# A nanobody against a response regulator: the interface around Met15

A methionine stands out on the target's surface, on a helix near the start of the chain. It offers a flexible, greasy side chain in a neighborhood that also carries acidic residues, so a binder here has to satisfy both oily and charged chemistry. The target is a response regulator from a Bacteroidota bacterium, and the sequence shown may be only one of its domains. Response regulators are bacterial signaling proteins, typically switched by phosphorylation.

Target sequence: MKIMIVDDNAGMREMIRDIACRTSDEVVECSDGGTAVTEFGRFRPDTVLMDIEMKGMDGFTAAGHITNIDPAARIIFVTSHNTSAFRTKAKLLHVTGFVCKDRLSDLLTLLERTPSSTPSSEEERS

The binder is a nanobody, numbered here sequentially along the chain rather than by an antibody scheme.

Starting nanobody: QVQLQESGGGLVQAGGSLRLSCAASGNVLSLGTNGWYRQAPGKEREFVAAISRRGSTFYADSVKGRFTISRDNAKNTVYLQMNSLKPEDTAVYYCASIRLGYWGQGTQVTVSS

A model of the two together, with the target as the first chain:
């Protein structure tokens, strides 16, 4: 799977990658929304894991631009704040999902993956 | 098969410090990202801190600057250093392997005024 991770916190990007990604995945990390829009056009990910609250271009604006590039883009918001306002905006953008950073294991469900106690390459053979 | 066991909880006065330990029964690096969570009576479990496999850290806003997560790979142990404790920090603290979905049994921390 081709996965793009967008968050202005490098430690959070490492955690998201460690939890959600497999060794067979191609992964691109972006630290801001503007870079994410540019890299989306080049990389064409299967899924974008997008923080909402970023300096400069926020995740909602970046998601809007990405959807203009590819209306079928799969975008999952990954955020510290689960407000009704954020959920309403996410619904208007028709994003694939919405995950709180205190529940990052929920990314596995949205990516149709299971928690792994073995190397992820073994899971892909089945 | 990997077991996580917390220790170091107890009763402490506000402004005090505690250090929690989370011992892993296997190689702690194979657990991926480790985290600390807490649950106060009648409240939902909330995130406190996490440390990635490479040692990057992330903290909840409510504890940032007061709590420090660390890992000793040789001892297969994850720590939570809690400084400047407040009554609001009173909770059962859980250690977790977030990637694998494993949780410890919890250790009680009580901060008195």
């Amino acid at each position: 799977m081709k996965i793009m991770i967008v968050d202005d916190n490098a430690g959070m990007r490492e955690m998201i990658r460690d939890i959600a990604c497999r060794t067979s995945d191609e992964v691109v990390e972006c630290s801001d929304g503007g870079t994410a829009v540019t890299e989306f056009g080049r990389f064409r990910p299967d899924t974008v894991l997008m923080d909402i609250e970023m300096k400069g271009m926020d995740g909602f604006t970046a998601a809007g631009h990405i959807t203009n590039i590819d209306p079928a883009a799969r975008i999952i918001f990954v955020t510290s704040h689960n407000t009704s306002a954020f959920r309403t905006k996410a619904k208007l953008l028709h994003v694939t999902g919405f995950v709180c950073k205190d529940r990052l294991s929920d990314l596995l469900t949205l990516l149709e993956r299971t928690p792994s106690s073995t190397p992820s390459s073994e899971e892909e053979r089945s | 098969q990997v077991q996580l066991q917390e220790s170091g909880g107890g009763l402490v006065q506000a402004g005090g410090s505690l250090r929690l330990s989370c011992a892993a029964s296997g190689n702690v690096l194979s657990l991926g990202t480790n985290g600390w969570y807490r649950q106060a009576p009648g409240k939902e479990r909330e995130f406190v801190a996490a440390i990635s496999r490479r040692g990057s850290t992330f903290y909840a806003d409510s504890v940032k600057g007061r709590f420090t997560i660390s890992r000793d790979n040789a001892k297969n142990t994850v720590y939570l250093q809690m400084n400047s404790l407040k009554p609001e920090d009173t909770a059962v603290y859980y250690c977790a392997s977030i990637r694998l979905g494993y949780w410890g049994q919890g250790t009680q921390v009580t901060v008195s005024s």

The methionine is Met15 of the target. Gly11, Met12, Glu14, Asp18 and Ile19 lie on helical parts of the same stretch, and Asn9 lies in a loop just before it. Structures and binding changes alike are computed, by a model that judges predicted interfaces; none is measured.

In the starting model, the nanobody's second loop (CDR2) covers Met15 and Glu14 with Ala50, Ser52, Arg54, Ser56 and Phe58, while Arg53 forms a salt bridge with Asp18. Thr33 of the first loop (CDR1) hydrogen-bonds to Asp18 and packs against Ile19. In the third loop (CDR3), Ile98 also meets Ile19, and Leu100 rests on Ser116 and Ser117. This design is the first current lead, and each mutant is compared with the lead of its moment.

## The third loop beside Asp18 and Ile19

The first mutation is Arg99Leu, in CDR3. In the starting model Arg99 makes only marginal contact with the target, near Asp18, Ile19, Pro115, Ser116 and Thr118. The Arg99Leu variant shows greatly reduced predicted binding to the target, and the starting design remains the lead. The model settles on no dependable placement, so there are no new contacts to read. Leucine's oily side chain may suit these partly polar surroundings poorly, but the slight contacts of the arginine do not explain so large a loss.

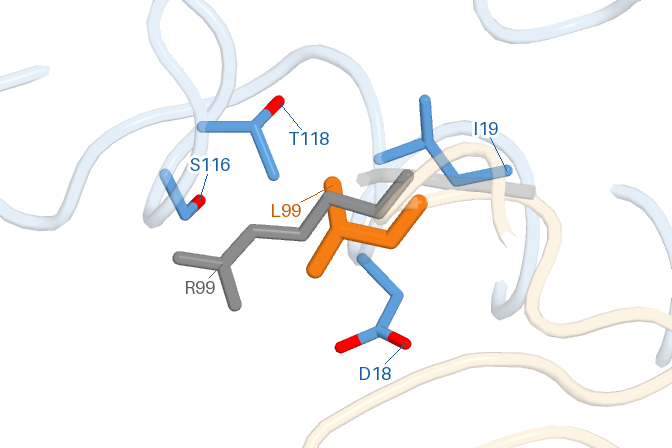
Close-up of Arg99Leu, with the old side chain in gray, the new one in orange and target residues Asp18, Ile19, Ser116 and Thr118 in blue. Here and below, any dashes link polar atoms that lie close in one sampled model; the text counts only contacts that most of the models share.

The next mutant carries Ile98Phe. Ile98 is the neighboring CDR3 residue, and its branched hydrophobic side chain packs on the target's Ile19. The Ile98Phe variant is predicted to bind the target far less avidly than the current lead, which stays unchanged. Again the computed complex is too uncertain to supply contacts for the new residue. Phenylalanine is also hydrophobic, so the likelier difficulty is its larger, flat ring, which may not fit where isoleucine does.

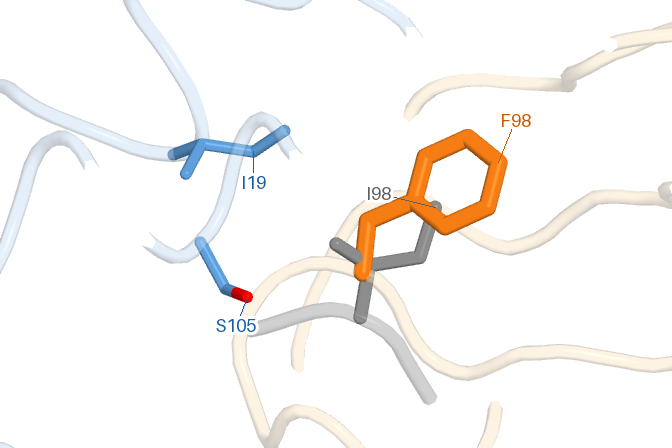
Close-up of Ile98Phe, with target residues Ile19 and Ser105 drawn.

## The second loop along Gly11, Glu14 and Met15

In CDR2, Ser56 packs on the target's Gly11 and hydrogen-bonds to Glu14. The mutation here is Ser56Asp. With it introduced, the predicted affinity of the nanobody for the target falls sharply, and the lead is retained. The model gives no trustworthy position for Asp56. The probable reason is charge: aspartate places a second negative group close to Glu14, where the two would repel each other.

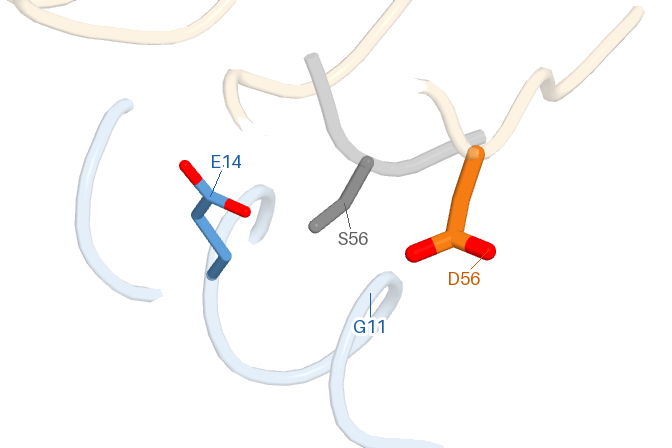
Close-up of Ser56Asp, with target residues Gly11 and Glu14 drawn.

Two positions along, Phe58 packs on the target's Met12 and Met15. Phe58Trp replaces one aromatic residue with a larger one. All told, the Phe58Trp variant is predicted to bind the target no differently, and the lead does not change. Trp58 keeps both methionine contacts and adds packing on Asn9. The preserved hydrophobic contact plausibly accounts for the steady result, with the additional reach bringing no visible benefit.

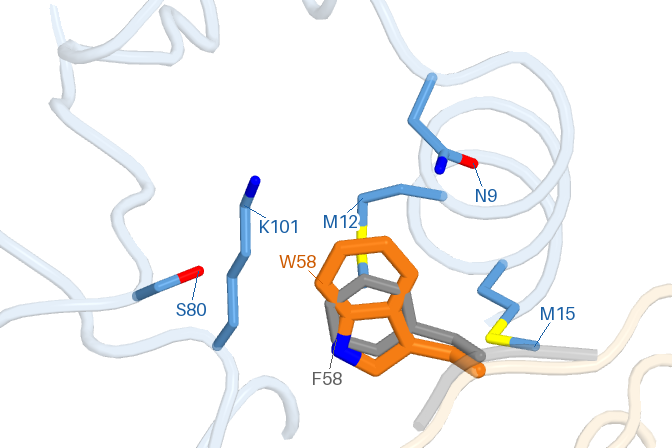
Close-up of Phe58Trp, with target residues Asn9, Met12, Met15, Ser80 and Lys101 drawn.

Arg53, also in CDR2, forms a salt bridge with the target's Asp18, and the mutation Arg53His exchanges it for a smaller, more weakly basic residue. For binding to the target, the predicted effect of Arg53His is nil, and the lead stands. His53 packs on Glu122 instead of pairing with Asp18. The original salt bridge may therefore contribute little overall, or the new contact may make up for its loss; the model does not separate the two.

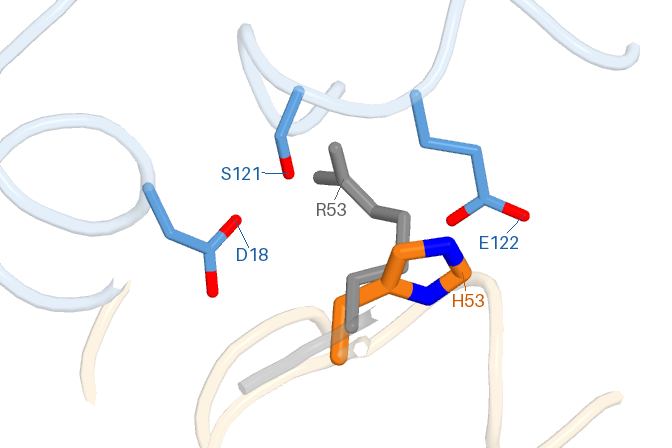
Close-up of Arg53His, with target residues Asp18, Ser121 and Glu122 drawn.

Phe58Leu returns to the residue over Met12 and Met15, this time replacing the aromatic ring with a smaller aliphatic side chain. The Phe58Leu variant shows unchanged predicted binding to the target, so Phe58 stays in the lead. Leu58 packs on the same two methionines. This suggests that the site asks for a hydrophobic side chain here without requiring an aromatic one.

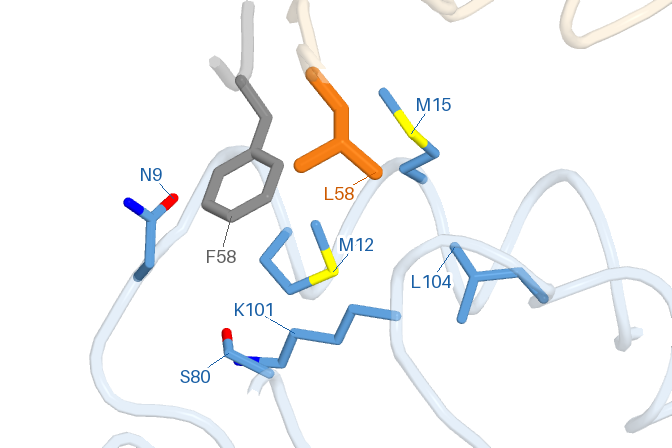
Close-up of Phe58Leu, with target residues Asn9, Met12, Met15, Ser80, Lys101 and Leu104 drawn.

Position 56 is also revisited, with Ser56Asn. Serine's contacts are those already described: packing on Gly11 and a hydrogen bond to Glu14. The Ser56Asn variant is predicted to bind the target less avidly than the current lead, and serine is kept. Yet Asn56 reproduces both contacts, packing and hydrogen bond alike. The listed interactions therefore do not explain the decline.

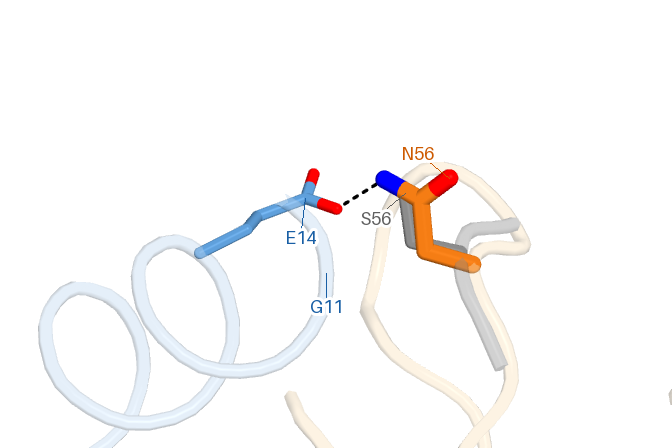
Close-up of Ser56Asn, with target residues Gly11 and Glu14 drawn.

Ser56Tyr puts a large aromatic residue at the same position, in place of the small serine that touches Gly11 and Glu14. With Ser56Tyr introduced, the predicted affinity of the nanobody for the target rises, and this mutant becomes the current lead. Tyr56 packs on Asn9, Gly11, Met12 and Met15, while the hydrogen bond to Glu14 is no longer present. The likely reason is the broad aromatic surface now lying against the two methionines.

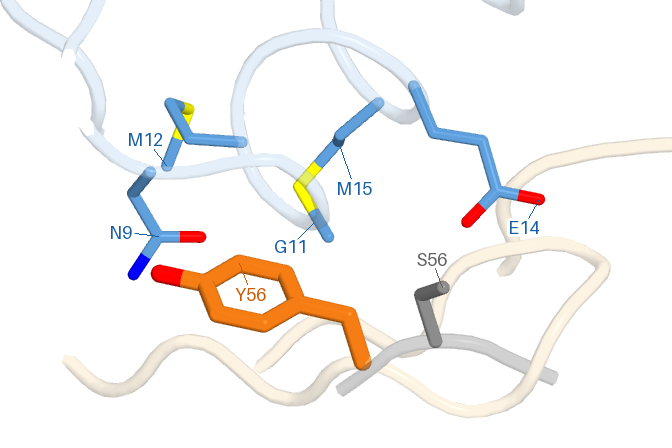
Close-up of Ser56Tyr, with target residues Asn9, Gly11, Met12, Glu14 and Met15 drawn.

## Arg99 and Thr33 around Asp18

In the Tyr56 lead, Arg99 is more engaged than it was at the start. It packs on the target's Asp18, Ile19 and Ser120, shares a backbone-to-backbone hydrogen bond with Ser116, and lies close to Arg22, a like charge. The mutation is Arg99Thr. All told, this variant is predicted to bind the target no differently, and the lead keeps Arg99. The side chain of Thr99 hydrogen-bonds to the backbone of Asp18, and the nanobody's Arg53 now packs on Asp18 as well. Losing the arginine's packing may be balanced by these contacts and by relief from the like charge of Arg22.

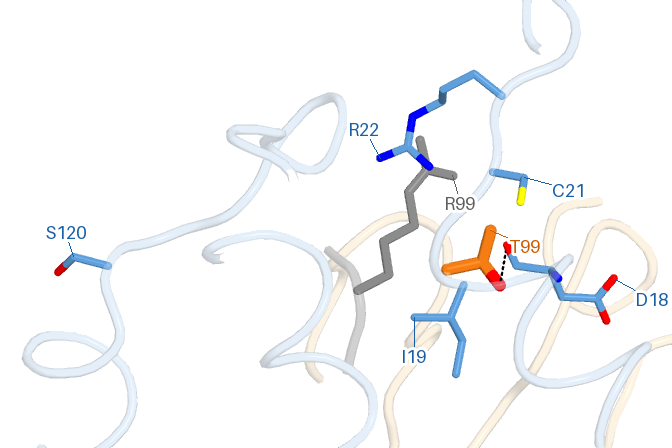
Close-up of Arg99Thr, with target residues Asp18, Ile19, Cys21, Arg22 and Ser120 drawn.

Thr33, in CDR1, packs on Met15 and Ile19 of the target and hydrogen-bonds to Asp18. Thr33Lys replaces this compact polar residue with a long, positively charged one. For binding to the target, Thr33Lys is predicted to be strongly unfavorable, and the lead is unaltered. No reliable arrangement emerges for Lys33. A positive charge might be expected to welcome Asp18, so the length of lysine is the more plausible obstacle.

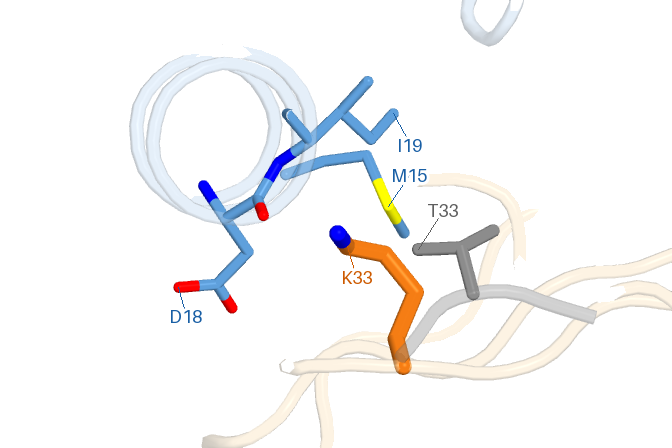
Close-up of Thr33Lys, with target residues Met15, Asp18 and Ile19 drawn.

## Position 56 and the neighboring first loop

The next mutation, Tyr56Val, acts on the tyrosine that packs on Asn9, Gly11, Met12 and Met15. The Tyr56Val variant shows greatly reduced predicted binding to the target, so tyrosine stays. Val56 touches only Gly11. The modeled pose also shifts, and with it go Ser52's hydrogen bond to Glu14 and Phe58's packing on Asp102. Valine offers neither an aromatic surface for the methionines nor a polar group for Glu14, which probably leaves it with little to hold.

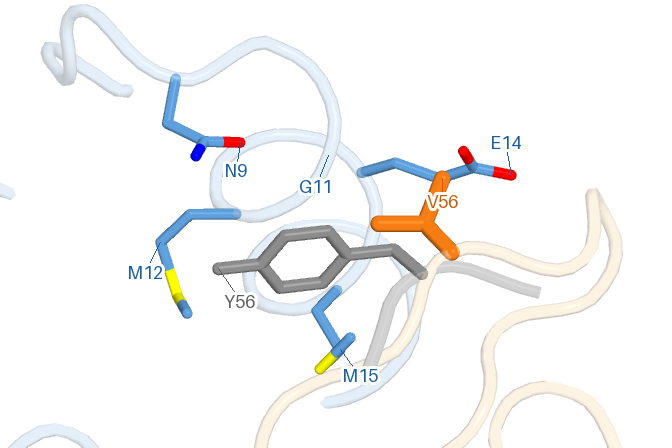
Close-up of Tyr56Val, with target residues Asn9, Gly11, Met12, Glu14 and Met15 drawn.

In CDR1, Gly32 has no side chain to offer and only grazes the target's Asp18. The mutation is Gly32Arg. The Gly32Arg variant is predicted to bind the target more avidly than the current lead, and it takes over as lead, now carrying both Tyr56 and Arg32. The new arginine forms a salt bridge with Asp18. Attraction between opposite charges, where previously there was almost no contact, is the likely reason.

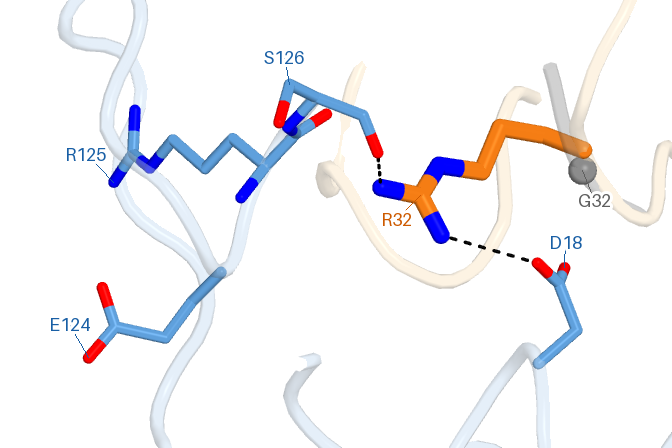
Close-up of Gly32Arg, with target residues Asp18, Glu124, Arg125 and Ser126 drawn.

With Arg32 in place, Tyr56Asn exchanges the aromatic residue over Asn9, Gly11, Met12 and Met15 for a smaller polar one. With Tyr56Asn introduced, the predicted affinity of the nanobody for the target falls, and the lead holds. Asn56 packs on Gly11 and hydrogen-bonds to Glu14. It seems that this polar contact does not repay the lost aromatic packing.

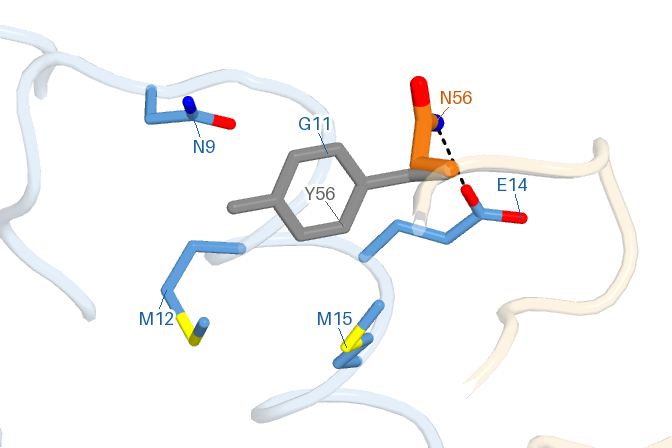
Close-up of Tyr56Asn, with target residues Asn9, Gly11, Met12, Glu14 and Met15 drawn.

Tyr56Ser restores the starting residue at this position while leaving Arg32 in place, again giving up tyrosine's contacts with Asn9, Gly11 and the methionines. All told, the Tyr56Ser variant is predicted to bind the target no differently, and the lead retains Tyr56. Ser56 packs on Gly11 and hydrogen-bonds to Glu14. Elsewhere, Arg32 gains a hydrogen bond to the backbone of Asp18, and Arg53 gains packing and a salt bridge with Asp18, though the backbone of Arg54 loses its hydrogen bond to Glu14. These added polar contacts may offset the missing aromatic surface, so the advantage of tyrosine appears to depend on its surroundings.

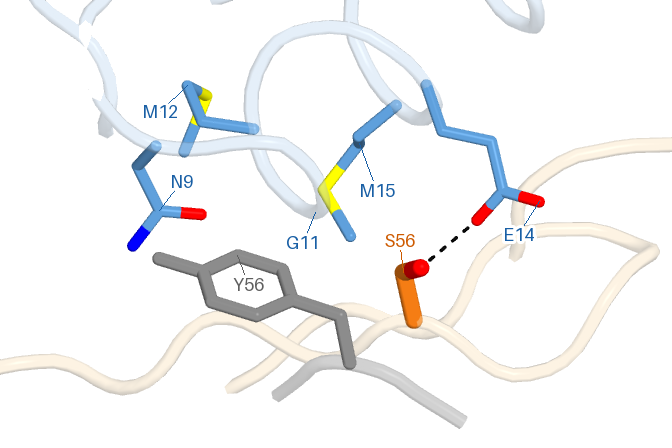
Close-up of Tyr56Ser, with target residues Asn9, Gly11, Met12, Glu14 and Met15 drawn.

## Thr33 and Ile98 against Ile19

In the current lead, Thr33 packs on Met15 and Ile19 and hydrogen-bonds to Asp18 through both its backbone and its side chain. Thr33Met substitutes a longer hydrophobic residue. For binding to the target, Thr33Met is predicted to be strongly unfavorable, leaving the lead as it was. Met33 still packs on Met15 and Ile19, but both hydrogen bonds to Asp18 are gone, as is Tyr56's packing on Asn9. The loss of polar contact with Asp18 is a probable cause, since the hydrophobic contacts survive.

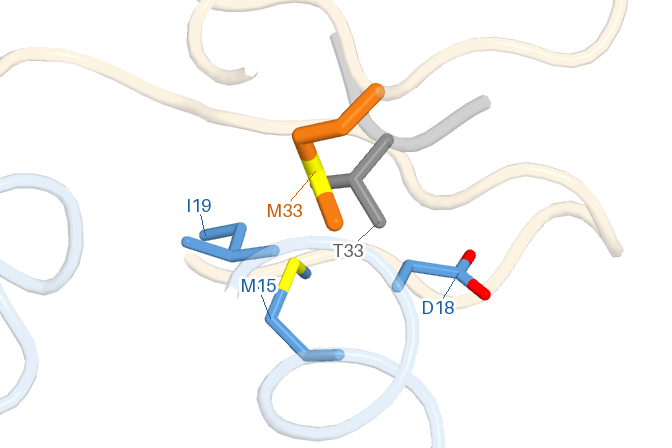
Close-up of Thr33Met, with target residues Met15, Asp18 and Ile19 drawn.

Ile98Lys returns to the CDR3 residue that packs on the target's Ile19, replacing its oily side chain with a charged one. The Ile98Lys variant shows greatly reduced predicted binding to the target, and isoleucine remains in the lead. The prediction is too unsettled to assign contacts to Lys98. A charged group is a poor match for Ile19, which probably underlies the result.

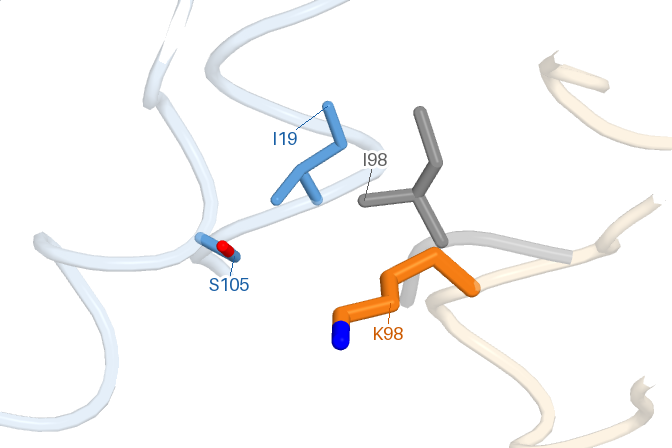
Close-up of Ile98Lys, with target residues Ile19 and Ser105 drawn.

## The second loop beneath Glu14 and Met15

Ser52, in CDR2, hydrogen-bonds to the target's Glu14 and packs on Glu14 and Met15. The mutation is Ser52Arg. This variant is predicted to bind the target far less avidly than the current lead, which keeps its serine. The model finds no firm placement for Arg52. Because arginine's charge should favor Glu14, its bulk is the likelier problem at a position filled by a small residue.

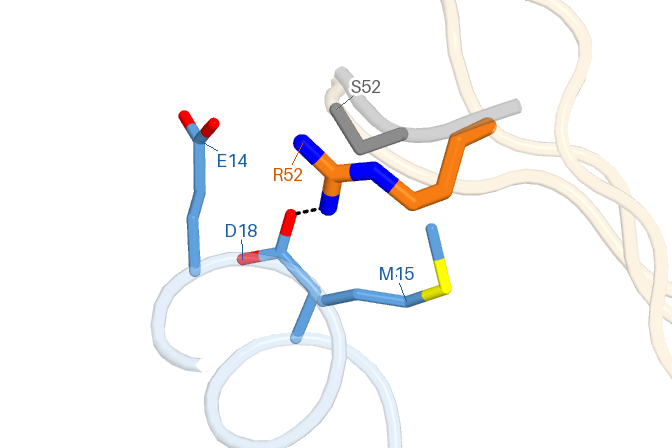
Close-up of Ser52Arg, with target residues Glu14, Met15 and Asp18 drawn.

Ala50, another small CDR2 residue, packs on Met15, and Ala50Met extends it into a longer hydrophobic side chain. With Ala50Met introduced, the predicted affinity of the nanobody for the target holds steady, and the lead is unchanged. Met50 packs on Met15 and Leu104. The pose shifts: Arg99 gains a backbone-to-backbone hydrogen bond with Ser116 and Leu100 packs on Ser117, while the backbone of Arg54 loses its hydrogen bond to Glu14. The gains and the loss may roughly cancel.

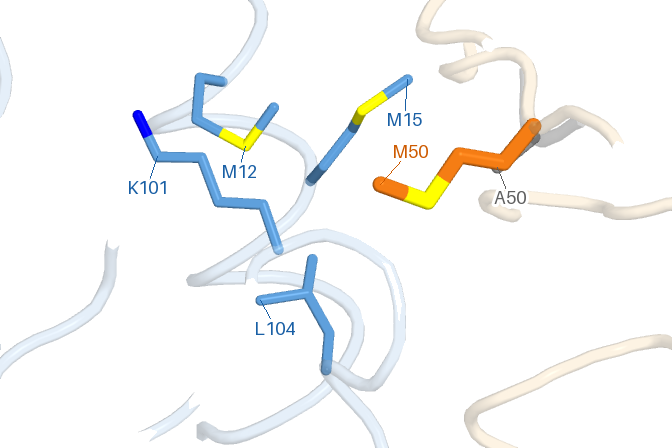
Close-up of Ala50Met, with target residues Met12, Met15, Lys101 and Leu104 drawn.

Arg54, also in CDR2, packs on Glu14, forms a salt bridge with it and hydrogen-bonds to it through its backbone. Arg54Ala removes nearly all of the side chain. All told, the Arg54Ala variant is predicted to bind the target no differently, and Arg54 stays in the lead. Ala54 keeps the backbone hydrogen bond to Glu14. That surviving contact may be enough here, with the salt bridge adding little.

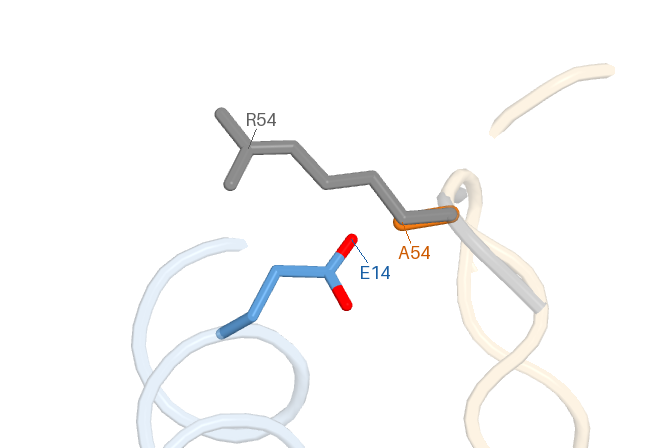
Close-up of Arg54Ala, with target residue Glu14 drawn.

## The complete interface

The overall best design is the lead carrying Ser56Tyr and Gly32Arg. Its predicted binding is far better than that of the starting nanobody, although the modeled interface earns only moderate confidence.

Final nanobody: QVQLQESGGGLVQAGGSLRLSCAASGNVLSLRTNGWYRQAPGKEREFVAAISRRGYTFYADSVKGRFTISRDNAKNTVYLQMNSLKPEDTAVYYCASIRLGYWGQGTQVTVSS

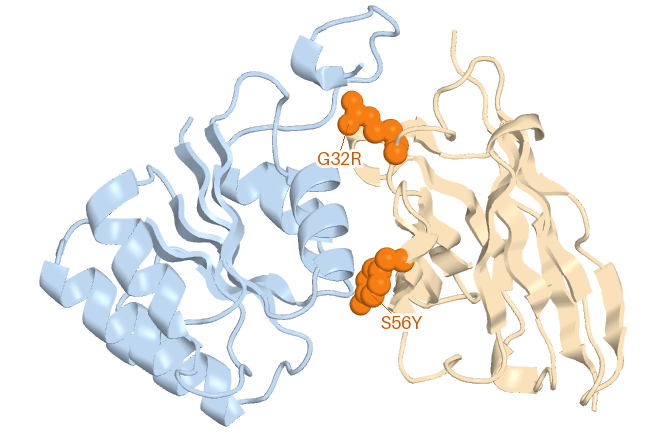
The whole final complex, with the target in pale blue, the nanobody in pale orange and the side chains that differ from the start as orange spheres.

## What this site asks of a binder

The predictions favor a binder that joins hydrophobic contact at Met12, Met15 and Ile19 to polar or positively charged contact at Glu14 and Asp18. Position 32 benefits from arginine, which pairs with Asp18. Position 33 favors a compact residue that can hydrogen-bond to Asp18; both longer replacements fare much worse. Position 98 favors isoleucine over either a bulky ring or a charge.

At position 56, tyrosine improves on serine in the starting background, but the two are predicted to be equivalent once Arg32 is present. Asparagine is worse in both backgrounds, while aspartate and valine, each tried in one, are far worse. Tyrosine is thus a reasonable choice rather than a proven necessity. Position 52 favors a small polar residue, and arginine there is best avoided.

Other positions are more forgiving. Position 58 accepts phenylalanine, tryptophan or leucine, all hydrophobic, and position 50 accepts alanine or methionine. Histidine at 53 and alanine at 54 cost nothing visible, so a salt bridge in a model is no guarantee of a gain. At position 99 threonine matches arginine, whereas leucine is far worse, though the two were tested in different backgrounds. The broad lesson is to match each patch in size as well as character, and to keep negative charge away from Glu14.